Biochemist: The target is a DUF1876 domain-containing protein from Actinomadura: METSYSFTTVRVDPDGTSHISVHLIPDRQMSVYCSDGGHRAQIAFIHAGANVTITPTNPESPTAEDLVTARRLAELFGRYAAEVERLHTLNGTSTPRESAA

The starting antibody Fv, with heavy (HC) and light (LC) chains each numbered sequentially, is: VH: EVQLQQSGAELVRPGASVKLSCTASGFTVSESPMHWVKQRPEQGLEWIGRIFLFFDDKRYAPKFQDKATITADTSSNTAYLQLSSLTSEDTAVYYCTRVRNNAAGLEVYWGQGTTLTVSS VL: DIQMTQTTSSLSASLGDRVTISCRASQDISNKLNWYQQKPDGTVKLLIYYASNLASGVPSRFSGSGSGTDYSLTISNLEQEDIATYFCQQTYGGTATFGGGTKLEIK

Predicted starting complex, target first:
Amino acid sequence: METSYSFTTVRVDPDGTSHISVHLIPDRQMSVYCSDGGHRAQIAFIHAGANVTITPTNPESPTAEDLVTARRLAELFGRYAAEVERLHTLNGTSTPRESAA
Amino acid sequence: EVQLQQSGAELVRPGASVKLSCTASGFTVSESPMHWVKQRPEQGLEWIGRIFLFFDDKRYAPKFQDKATITADTSSNTAYLQLSSLTSEDTAVYYCTRVRNNAAGLEVYWGQGTTLTVSS
Amino acid sequence: DIQMTQTTSSLSASLGDRVTISCRASQDISNKLNWYQQKPDGTVKLLIYYASNLASGVPSRFSGSGSGTDYSLTISNLEQEDIATYFCQQTYGGTATFGGGTKLEIK
């Protein structure tokens, strides 16, 4: 059985301040669920015991700023996918990178 | 390995209620949408509804809104379909399914089905 | 409420044939359409998702096409194991409505 790997680190400074870092390493075992047609907007990533959820600040009645933020996140994930493709191509694959519109 | 084991066949009288079960293995029932589907003899598939416990989200087809109640229990890793005020129209095979999105695409797993017979 | 229509309820074809099964939605469903195969013993499996993506382990002789309200499942080079009933399902709009099914028989 393949072992999925994602991790969270917690560092507590001497003054009691906590610093949390979540590192998702998606593979074929990660489940992704985005709400569709419901009364709340949310997306979840479920992987290796980690349950990570993104919601607007007002999930049942998103604000104009929530919409801007959601569109910005979609754009940035598109740029992330392009970067993954670029680095994959540098490993000597013959698959050309396609331009986004 | 993902498996969905459904409860055994049921024979019930009109007007009664019944609760069908679907026990999951290979995944946690709260972390996947679980759907129920009805199939009457020699007829097509009808979507009843679904539950996604992680988001506390239940949905029903309008036809089943007052007929069906879908629940799930994480301690037994089991999803349930309760049908009320049974009539002969409820005689059918009932399937539970798990729907999973992953990086490679969509996966849908089906239980073996439970036969419900409503007879006087 | 989104209605899914498969106007052909049954279809007969010969081994090796190419068959096309149609499915129409009552509104634009933006390619959120699945195709399922139900064998005579009752077992059901996913064939196609998001209108045209082949599900894992499904033979390449199956393909899906369409957009908007009109969708099709095509089976090339029909084989004996393809005797089954085929259902479309929309996954748009918060529900998951099935079409009425198309039963495929081999002559």
């Amino acid at each position: 059985m393949e072992t999925s790997y994602s991790f969270t680190t917690v560092r507590v400074d001497p003054d009691g301040t906590s610093h949390i870092s979540v590192h998702l390493i998606p593979d074929r075992q990660m489940s992704v669920y985005c709400s569709d047609g419901g009364h709340r907007a949310q997306i979840a990533f479920i992987h290796a015991g980690a349950n990570v959820t993104i919601t607007p600040t007002n999930p049942e009645s998103p604000t104009a700023e929530d919409l801007v933020t959601a569109r910005r996140l979609a754009e940035l994930f598109g740029r992330y996918a392009a970067e993954v493709e670029r680095l994959h191509t540098l490993n000597g694959t013959s698959t050309p990178r396609e331009s986004a519109a | 390995e993902v498996q969905l084991q459904q409860s055994g066949a049921e024979l019930v009288r009109p007007g009664a209620s019944v609760k069908l079960s679907c026990t999951a293995s290979g995944f946690t029932v709260s972390e996947s949408p679980m759907h129920w589907v009805k199939q009457r003899p020699e007829q097509g598939l009808e979507w009843i509804g679904r539950i996604f416990l992680f988001f506390d989200d239940k949905r029903y087809a309008p036809k089943f809104q007052d007929k069906a109640t879908i629940t799930a229990d994480t301690s037994s890793n089991t999803a349930y379909l309760q049908l009320s005020s049974l009539t002969s129209e409820d005689t059918a095979v009932y399937y539970c399914t798990r729907v999973r999105n992953n990086a490679a695409g969509l996966e849908v797993y089906w239980g073996q089905g439970t036969t419900l017979t409503v007879s006087s | 409420d989104i209605q899914m229509t498969q106007t052909t309820s049954s279809l007969s074809a010969s081994l090796g044939d190419r068959v096309t099964i149609s499915c129409r939605a009552s509104q634009d469903i933006s390619n959120k359409l699945n195709w399922y195969q139900q064998k005579p013993d009752g077992t059901v499996k996913l064939l196609i998702y998001y209108a045209s993506n082949l599900a894992s382990g499904v033979p390449s002789r199956f393909s899906g096409s369409g957009s908007g309200t009109d969708y099709s499942l095509t089976i090339s080079n029909l084989e004996q194991e393809d005797i089954a009933t085929y259902f479309c399902q929309q996954t748009y709009g918060g529900t998951a409505t099935f079409g009425g099914g198309t039963k495929l028989e081999i002559k």

Structural biologist: All the structures and binding effects we discuss are computed predictions, not measurements.

Biochemist: What does HC R59L+R100G+N102K do?

Structural biologist: HC R59 hydrogen-bonds to the target's D36 backbone and rests on G37. HC R100 bonds to target R28, Q29 and S31, while HC N102 grazes R28 and M30. Predicted affinity falls. The mutant has no reliable pose, but losing the arginines' hydrogen bonds is a plausible cost.

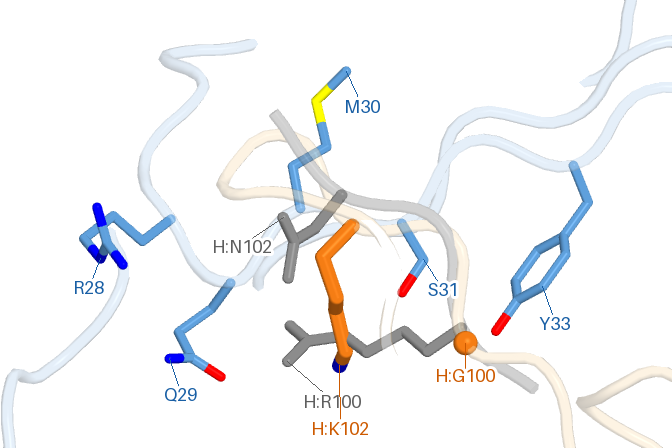
HC R100G+N102K near target R28, Q29, M30 and S31, with old side chains gray, new ones orange and target residues blue. The close-ups each come from a single predicted structure, whose polar contacts are dashed; the text goes by what most predictions agree on, which may be fewer bonds.

Biochemist: And HC F52W+F54A+F55Y?

Structural biologist: These CDR-H2 phenylalanines together cover target Y33, Q42, A44 and N51. Here predicted affinity falls too. Without a dependable pose, I can't separate enlarging two rings from removing the third.

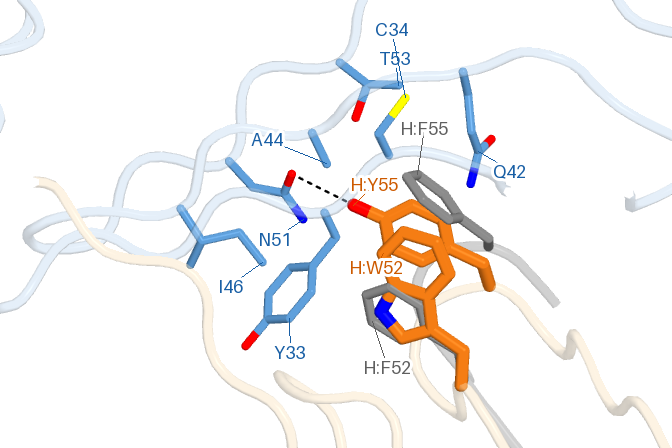
HC F52W+F55Y beside target Y33, Q42 and A44.

Biochemist: What about HC F52Y+N101Y?

Structural biologist: HC F52 lies against target Y33, and HC N101 pairs its backbone with that of target V32. The tyrosines bring a fall in predicted affinity. Their placement is uncertain, so contacts offer no explanation.

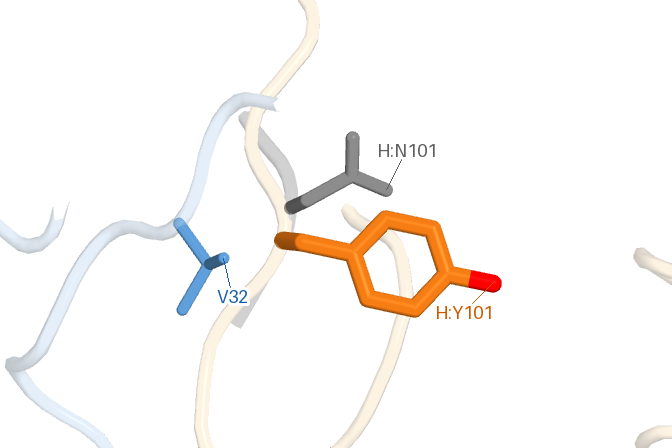
HC N101Y with target V32.

Biochemist: How does HC E31T+F52I+R98H fare?

Structural biologist: HC E31 rests on target I46 and HC F52 on Y33, while HC R98 just reaches S31. Predicted affinity falls, and no clear binding mode emerges. Removing the ring beside target Y33 may contribute.

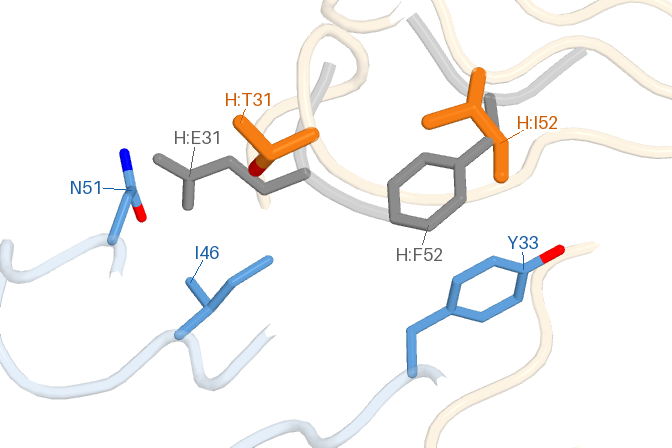
HC E31T+F52I laid onto the earlier design's pose, near target Y33, I46 and N51.

Biochemist: And HC F55I+N101F?

Structural biologist: HC F55 spans target Y33, Q42 and A44, and HC N101 has its backbone bond to V32. Predicted affinity falls, so the starting design stays. The pose is unresolved, though isoleucine may be too small to cover the ring's patch.

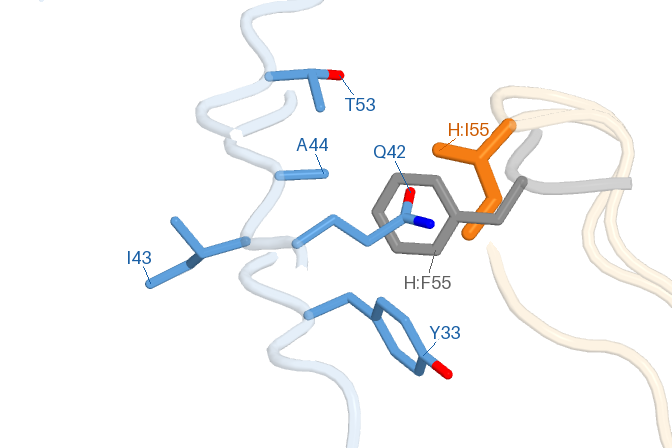
HC F55I among target Y33, Q42 and A44.

Biochemist: What happens with HC R59L + LC G93L?

Structural biologist: HC R59 holds target D36 and G37, which LC G93 only brushes. Predicted affinity is essentially unchanged, and neither mutation is kept. Both leucines merely skim that loop. New hydrogen bonds from HC R50 to the target's D36 backbone and from HC D57 to target Y33 may offset the lost one.

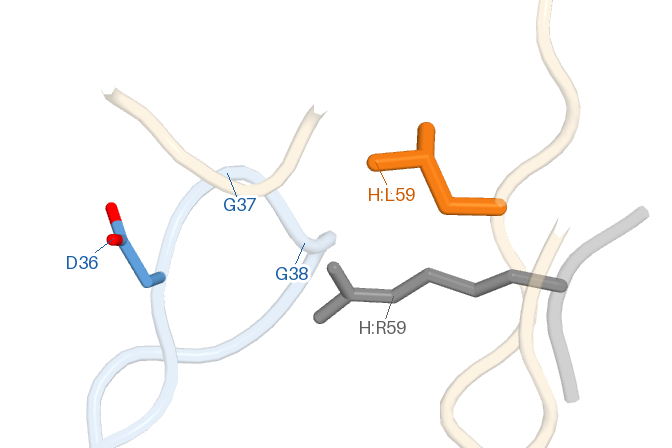
HC R59L by target D36, G37 and G38.

Biochemist: And HC N101I + LC G93L?

Structural biologist: HC N101 offers just its backbone bond to target V32, and LC G93 hardly meets D36 and G37. Predicted affinity rises, making this the best design so far. HC I101 keeps the bond and adds packing against target Y33. LC L93 settles on target D36 and G37, and the backbones of LC L93 and G94 bond to D36. HC E31 gains a bond to target N51, while HC R100 loses its bond to R28. Extra nonpolar cover for the tyrosine probably helps, but neither mutation is tested alone.

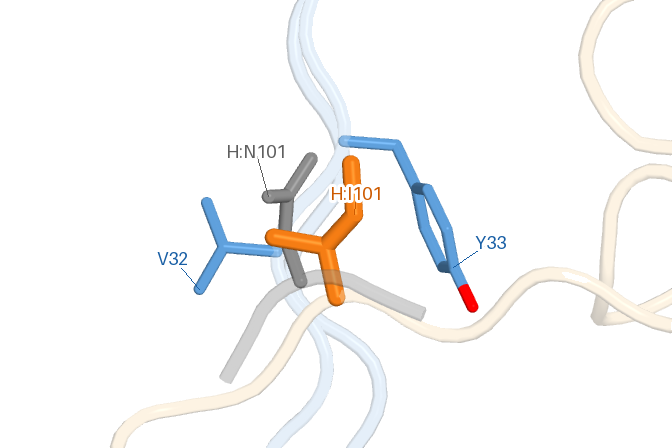
HC N101I with target V32 and Y33.

Biochemist: From there, what does HC F54W+V99I do?

Structural biologist: HC F54 sits on target A44, I46 and N51, and HC V99 grazes Y33. Predicted affinity falls sharply. Tryptophan may be too bulky here, although there is no trustworthy pose to confirm it.

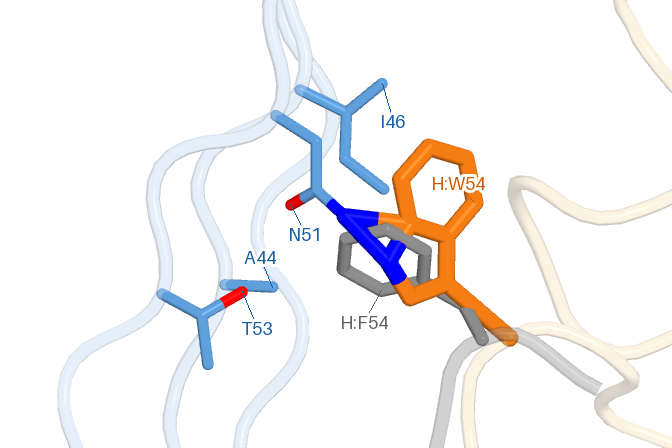
HC F54W near target A44, I46 and N51.

Biochemist: What about HC F55W alone?

Structural biologist: HC F55 now contacts target Y33, C34, S35, Q42 and A44. Predicted affinity holds about level, so phenylalanine stays. Tryptophan keeps those contacts, reaches target I43 and hydrogen-bonds to T53. There seems to be room for a larger ring, but no clear reward.

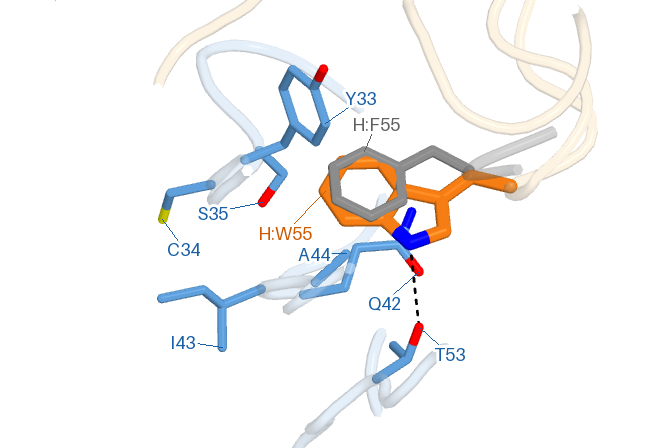
HC F55W among target Y33, Q42, I43, A44 and T53.

Biochemist: And HC P33A+F52Y+A103N?

Structural biologist: HC P33 and F52 both lean on target Y33, while HC A103 brushes D27, R28 and M30. This mutant's predicted affinity falls. HC Y52 still meets target Y33, and HC N103 gains contacts with D27 and R28. However, HC A33 loses steady contact, HC F54 leaves target A44, and HC E31 loses its N51 bond. Looser contact along the target's strands may outweigh the gains.

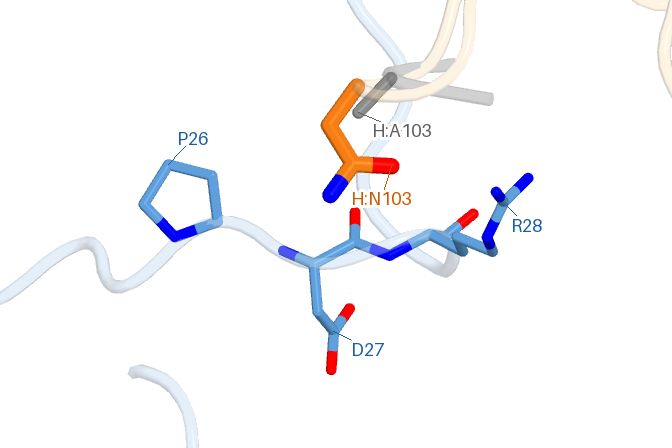
HC A103N beside target P26, D27 and R28.

Biochemist: How about HC F54K+R59N+N102W?

Structural biologist: HC F54 covers target A44, I46 and N51, HC R59 bonds to the D36 backbone, and HC N102 skims R28, M30 and S31. There is a large fall in predicted affinity, with no reliable pose. A charge on that partly nonpolar patch could be costly, as could either other mutation.

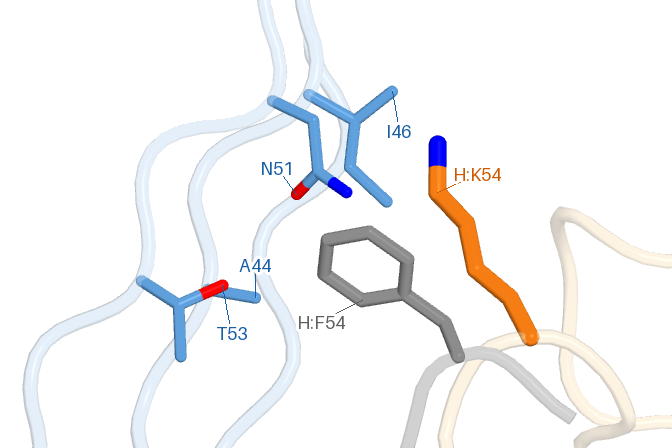
HC F54K near target A44, I46 and N51.

Biochemist: And HC F54L alone?

Structural biologist: It replaces the same ring over target A44, I46 and N51. Predicted affinity rises, and the mutation is carried forward. Leucine packs only against target I46, and a bond to target D36 shifts from LC L93 to LC G94. The contacts don't readily explain the gain; perhaps a smaller nonpolar side chain lets the loop sit more comfortably.

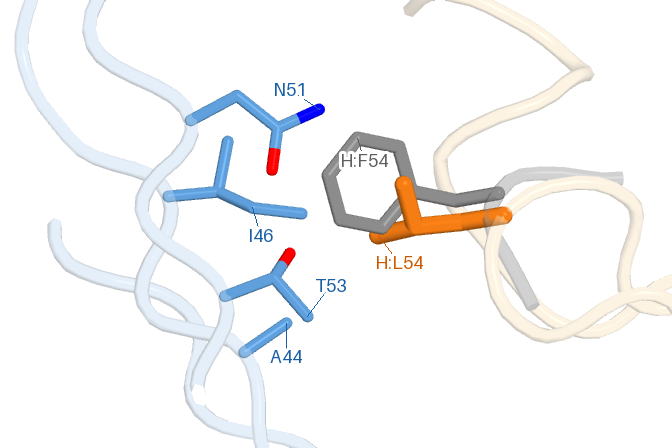
HC F54L with target A44, I46, N51 and T53.

Biochemist: What does HC N102L+A103V do?

Structural biologist: Both old residues make only glancing contacts, HC N102 with target R28, M30 and S31, and HC A103 with D27 and M30. Predicted affinity rises, and this becomes the best design so far. HC L102 lies against target Q29, while HC V103 rests on M30 and pairs with its backbone, though LC L93 leaves G37. Valine favors an extended backbone, which may help CDR-H3 align with the target's strand, but the credit belongs to the pair.

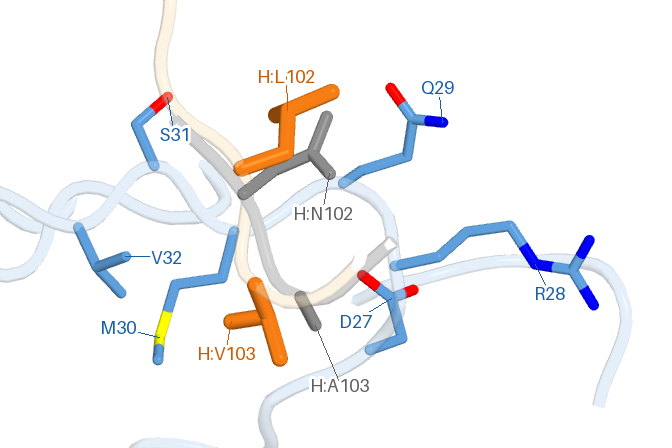
HC N102L+A103V along target Q29, M30, S31 and V32.

Biochemist: And HC P33I+D57A+V103A?

Structural biologist: HC P33 contacts target Y33, HC D57 grazes G38, and HC V103 has its new hold on M30. Predicted affinity falls steeply. Undoing the valine may contribute, but with three mutations and no dependable pose, the cause stays open.

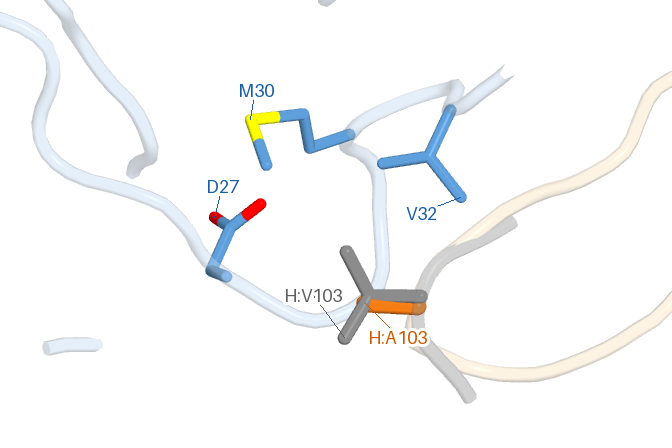
HC V103A laid onto the earlier design's pose, near target D27, M30 and V32.

Biochemist: What about HC V29I+P33I+A104L?

Structural biologist: Of these, only HC P33 steadily touches the target, at Y33. The result is a rise in predicted affinity, and all three are kept. HC I33 also packs against that tyrosine, while HC I29 and L104 make no lasting contact. The HC E31 backbone gains a bond to target Y33, HC R100 adds one to Q29, and HC V103 shifts its packing from M30 to V32. The mutations may act by reshaping the loops. Evidently HC I33 is tolerated in this company.

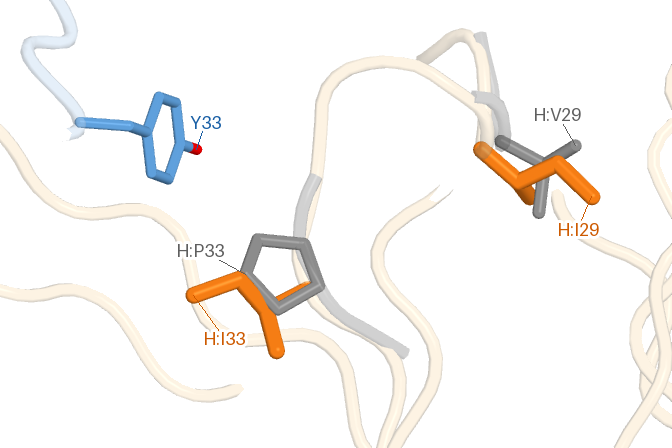
HC V29I+P33I with target Y33.

Biochemist: How does HC I33R+F52N+R59L fare?

Structural biologist: HC I33 and F52 both press on target Y33, and HC R59 holds D36 and G37. Predicted affinity falls a long way. HC R33 forms a salt bridge with target D36 and bonds to the C34 backbone, but neither it nor HC N52 packs against Y33. HC L59 keeps only target G37. The new polar contacts probably cannot repay uncovering the tyrosine and losing other hydrogen bonds.

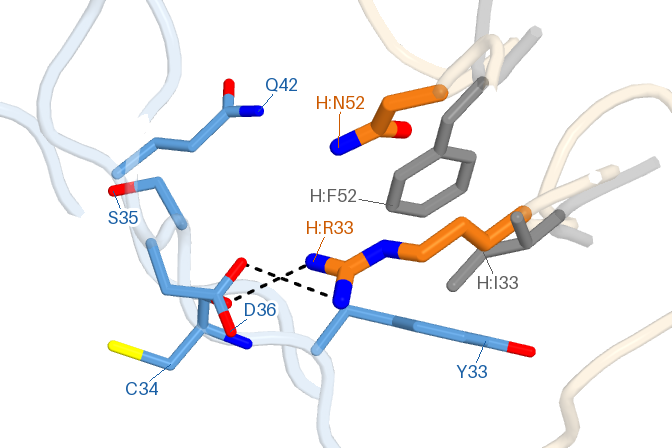
HC I33R+F52N near target Y33, C34 and D36.

Biochemist: And HC E31T+F52H?

Structural biologist: HC E31 rests on target I46 and bonds to N51 and, through its backbone, Y33. HC F52 lies against that same tyrosine. Predicted affinity falls. Both replacements keep their packing partners, but HC T31 lacks both hydrogen bonds, and HC F55 loses target C34 and S35. Those losses may outweigh gains such as a bond from HC R50 to target Y33.

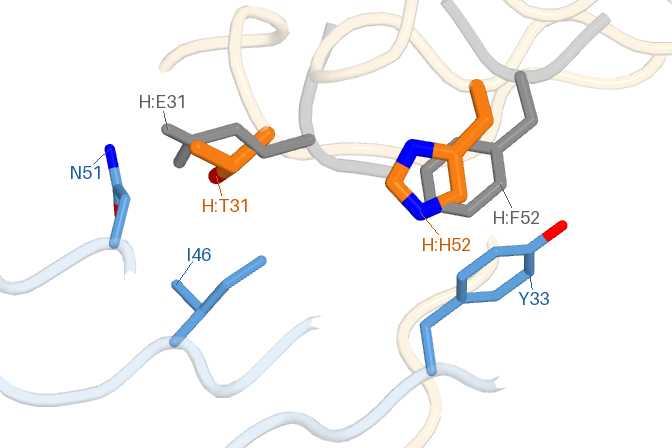
HC E31T+F52H beside target Y33, I46 and N51.

Biochemist: Which design is best overall?

Structural biologist: The one carrying HC V29I+P33I+F54L+N101I+N102L+A103V+A104L and LC G93L. Its predicted affinity is far above the starting design's, and its interface is modelled with moderate confidence. Its sequence is: VH: EVQLQQSGAELVRPGASVKLSCTASGFTISESIMHWVKQRPEQGLEWIGRIFLLFDDKRYAPKFQDKATITADTSSNTAYLQLSSLTSEDTAVYYCTRVRILVLGLEVYWGQGTTLTVSS VL: DIQMTQTTSSLSASLGDRVTISCRASQDISNKLNWYQQKPDGTVKLLIYYASNLASGVPSRFSGSGSGTDYSLTISNLEQEDIATYFCQQTYLGTATFGGGTKLEIK

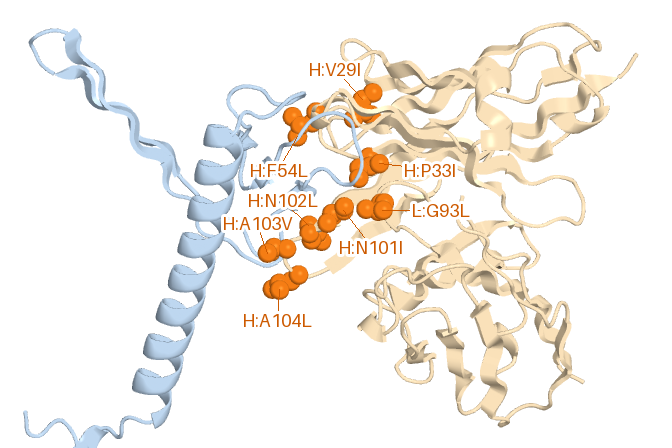
The whole final complex, with the target pale blue, the binder pale orange and side chains that differ from the start as orange spheres.

Biochemist: So what does this target want from a binder?

Structural biologist: The predictions favor nonpolar packing around target Y33, supplied by isoleucines at HC 33 and 101 and phenylalanines at HC 52 and 55. Tryptophan does about as well at HC 55, whereas HC 54 prefers leucine to phenylalanine. They also favor CDR-H3 backbone pairing with target M30 and V32, with branched aliphatic side chains at HC 101 to 103. Hydrogen bonds surround this core, from HC E31 to target N51, HC R59 to the D36 backbone, and HC R100 to Q29 and S31.

They disfavor trading the packing on target Y33 for polar contacts, replacing HC F52, stripping HC R100 or V103, and placing aromatics at HC 101 or tryptophan or lysine at HC 54. Those warnings all come from combined mutations, so each is less certain than the single comparisons at HC 54 and 55.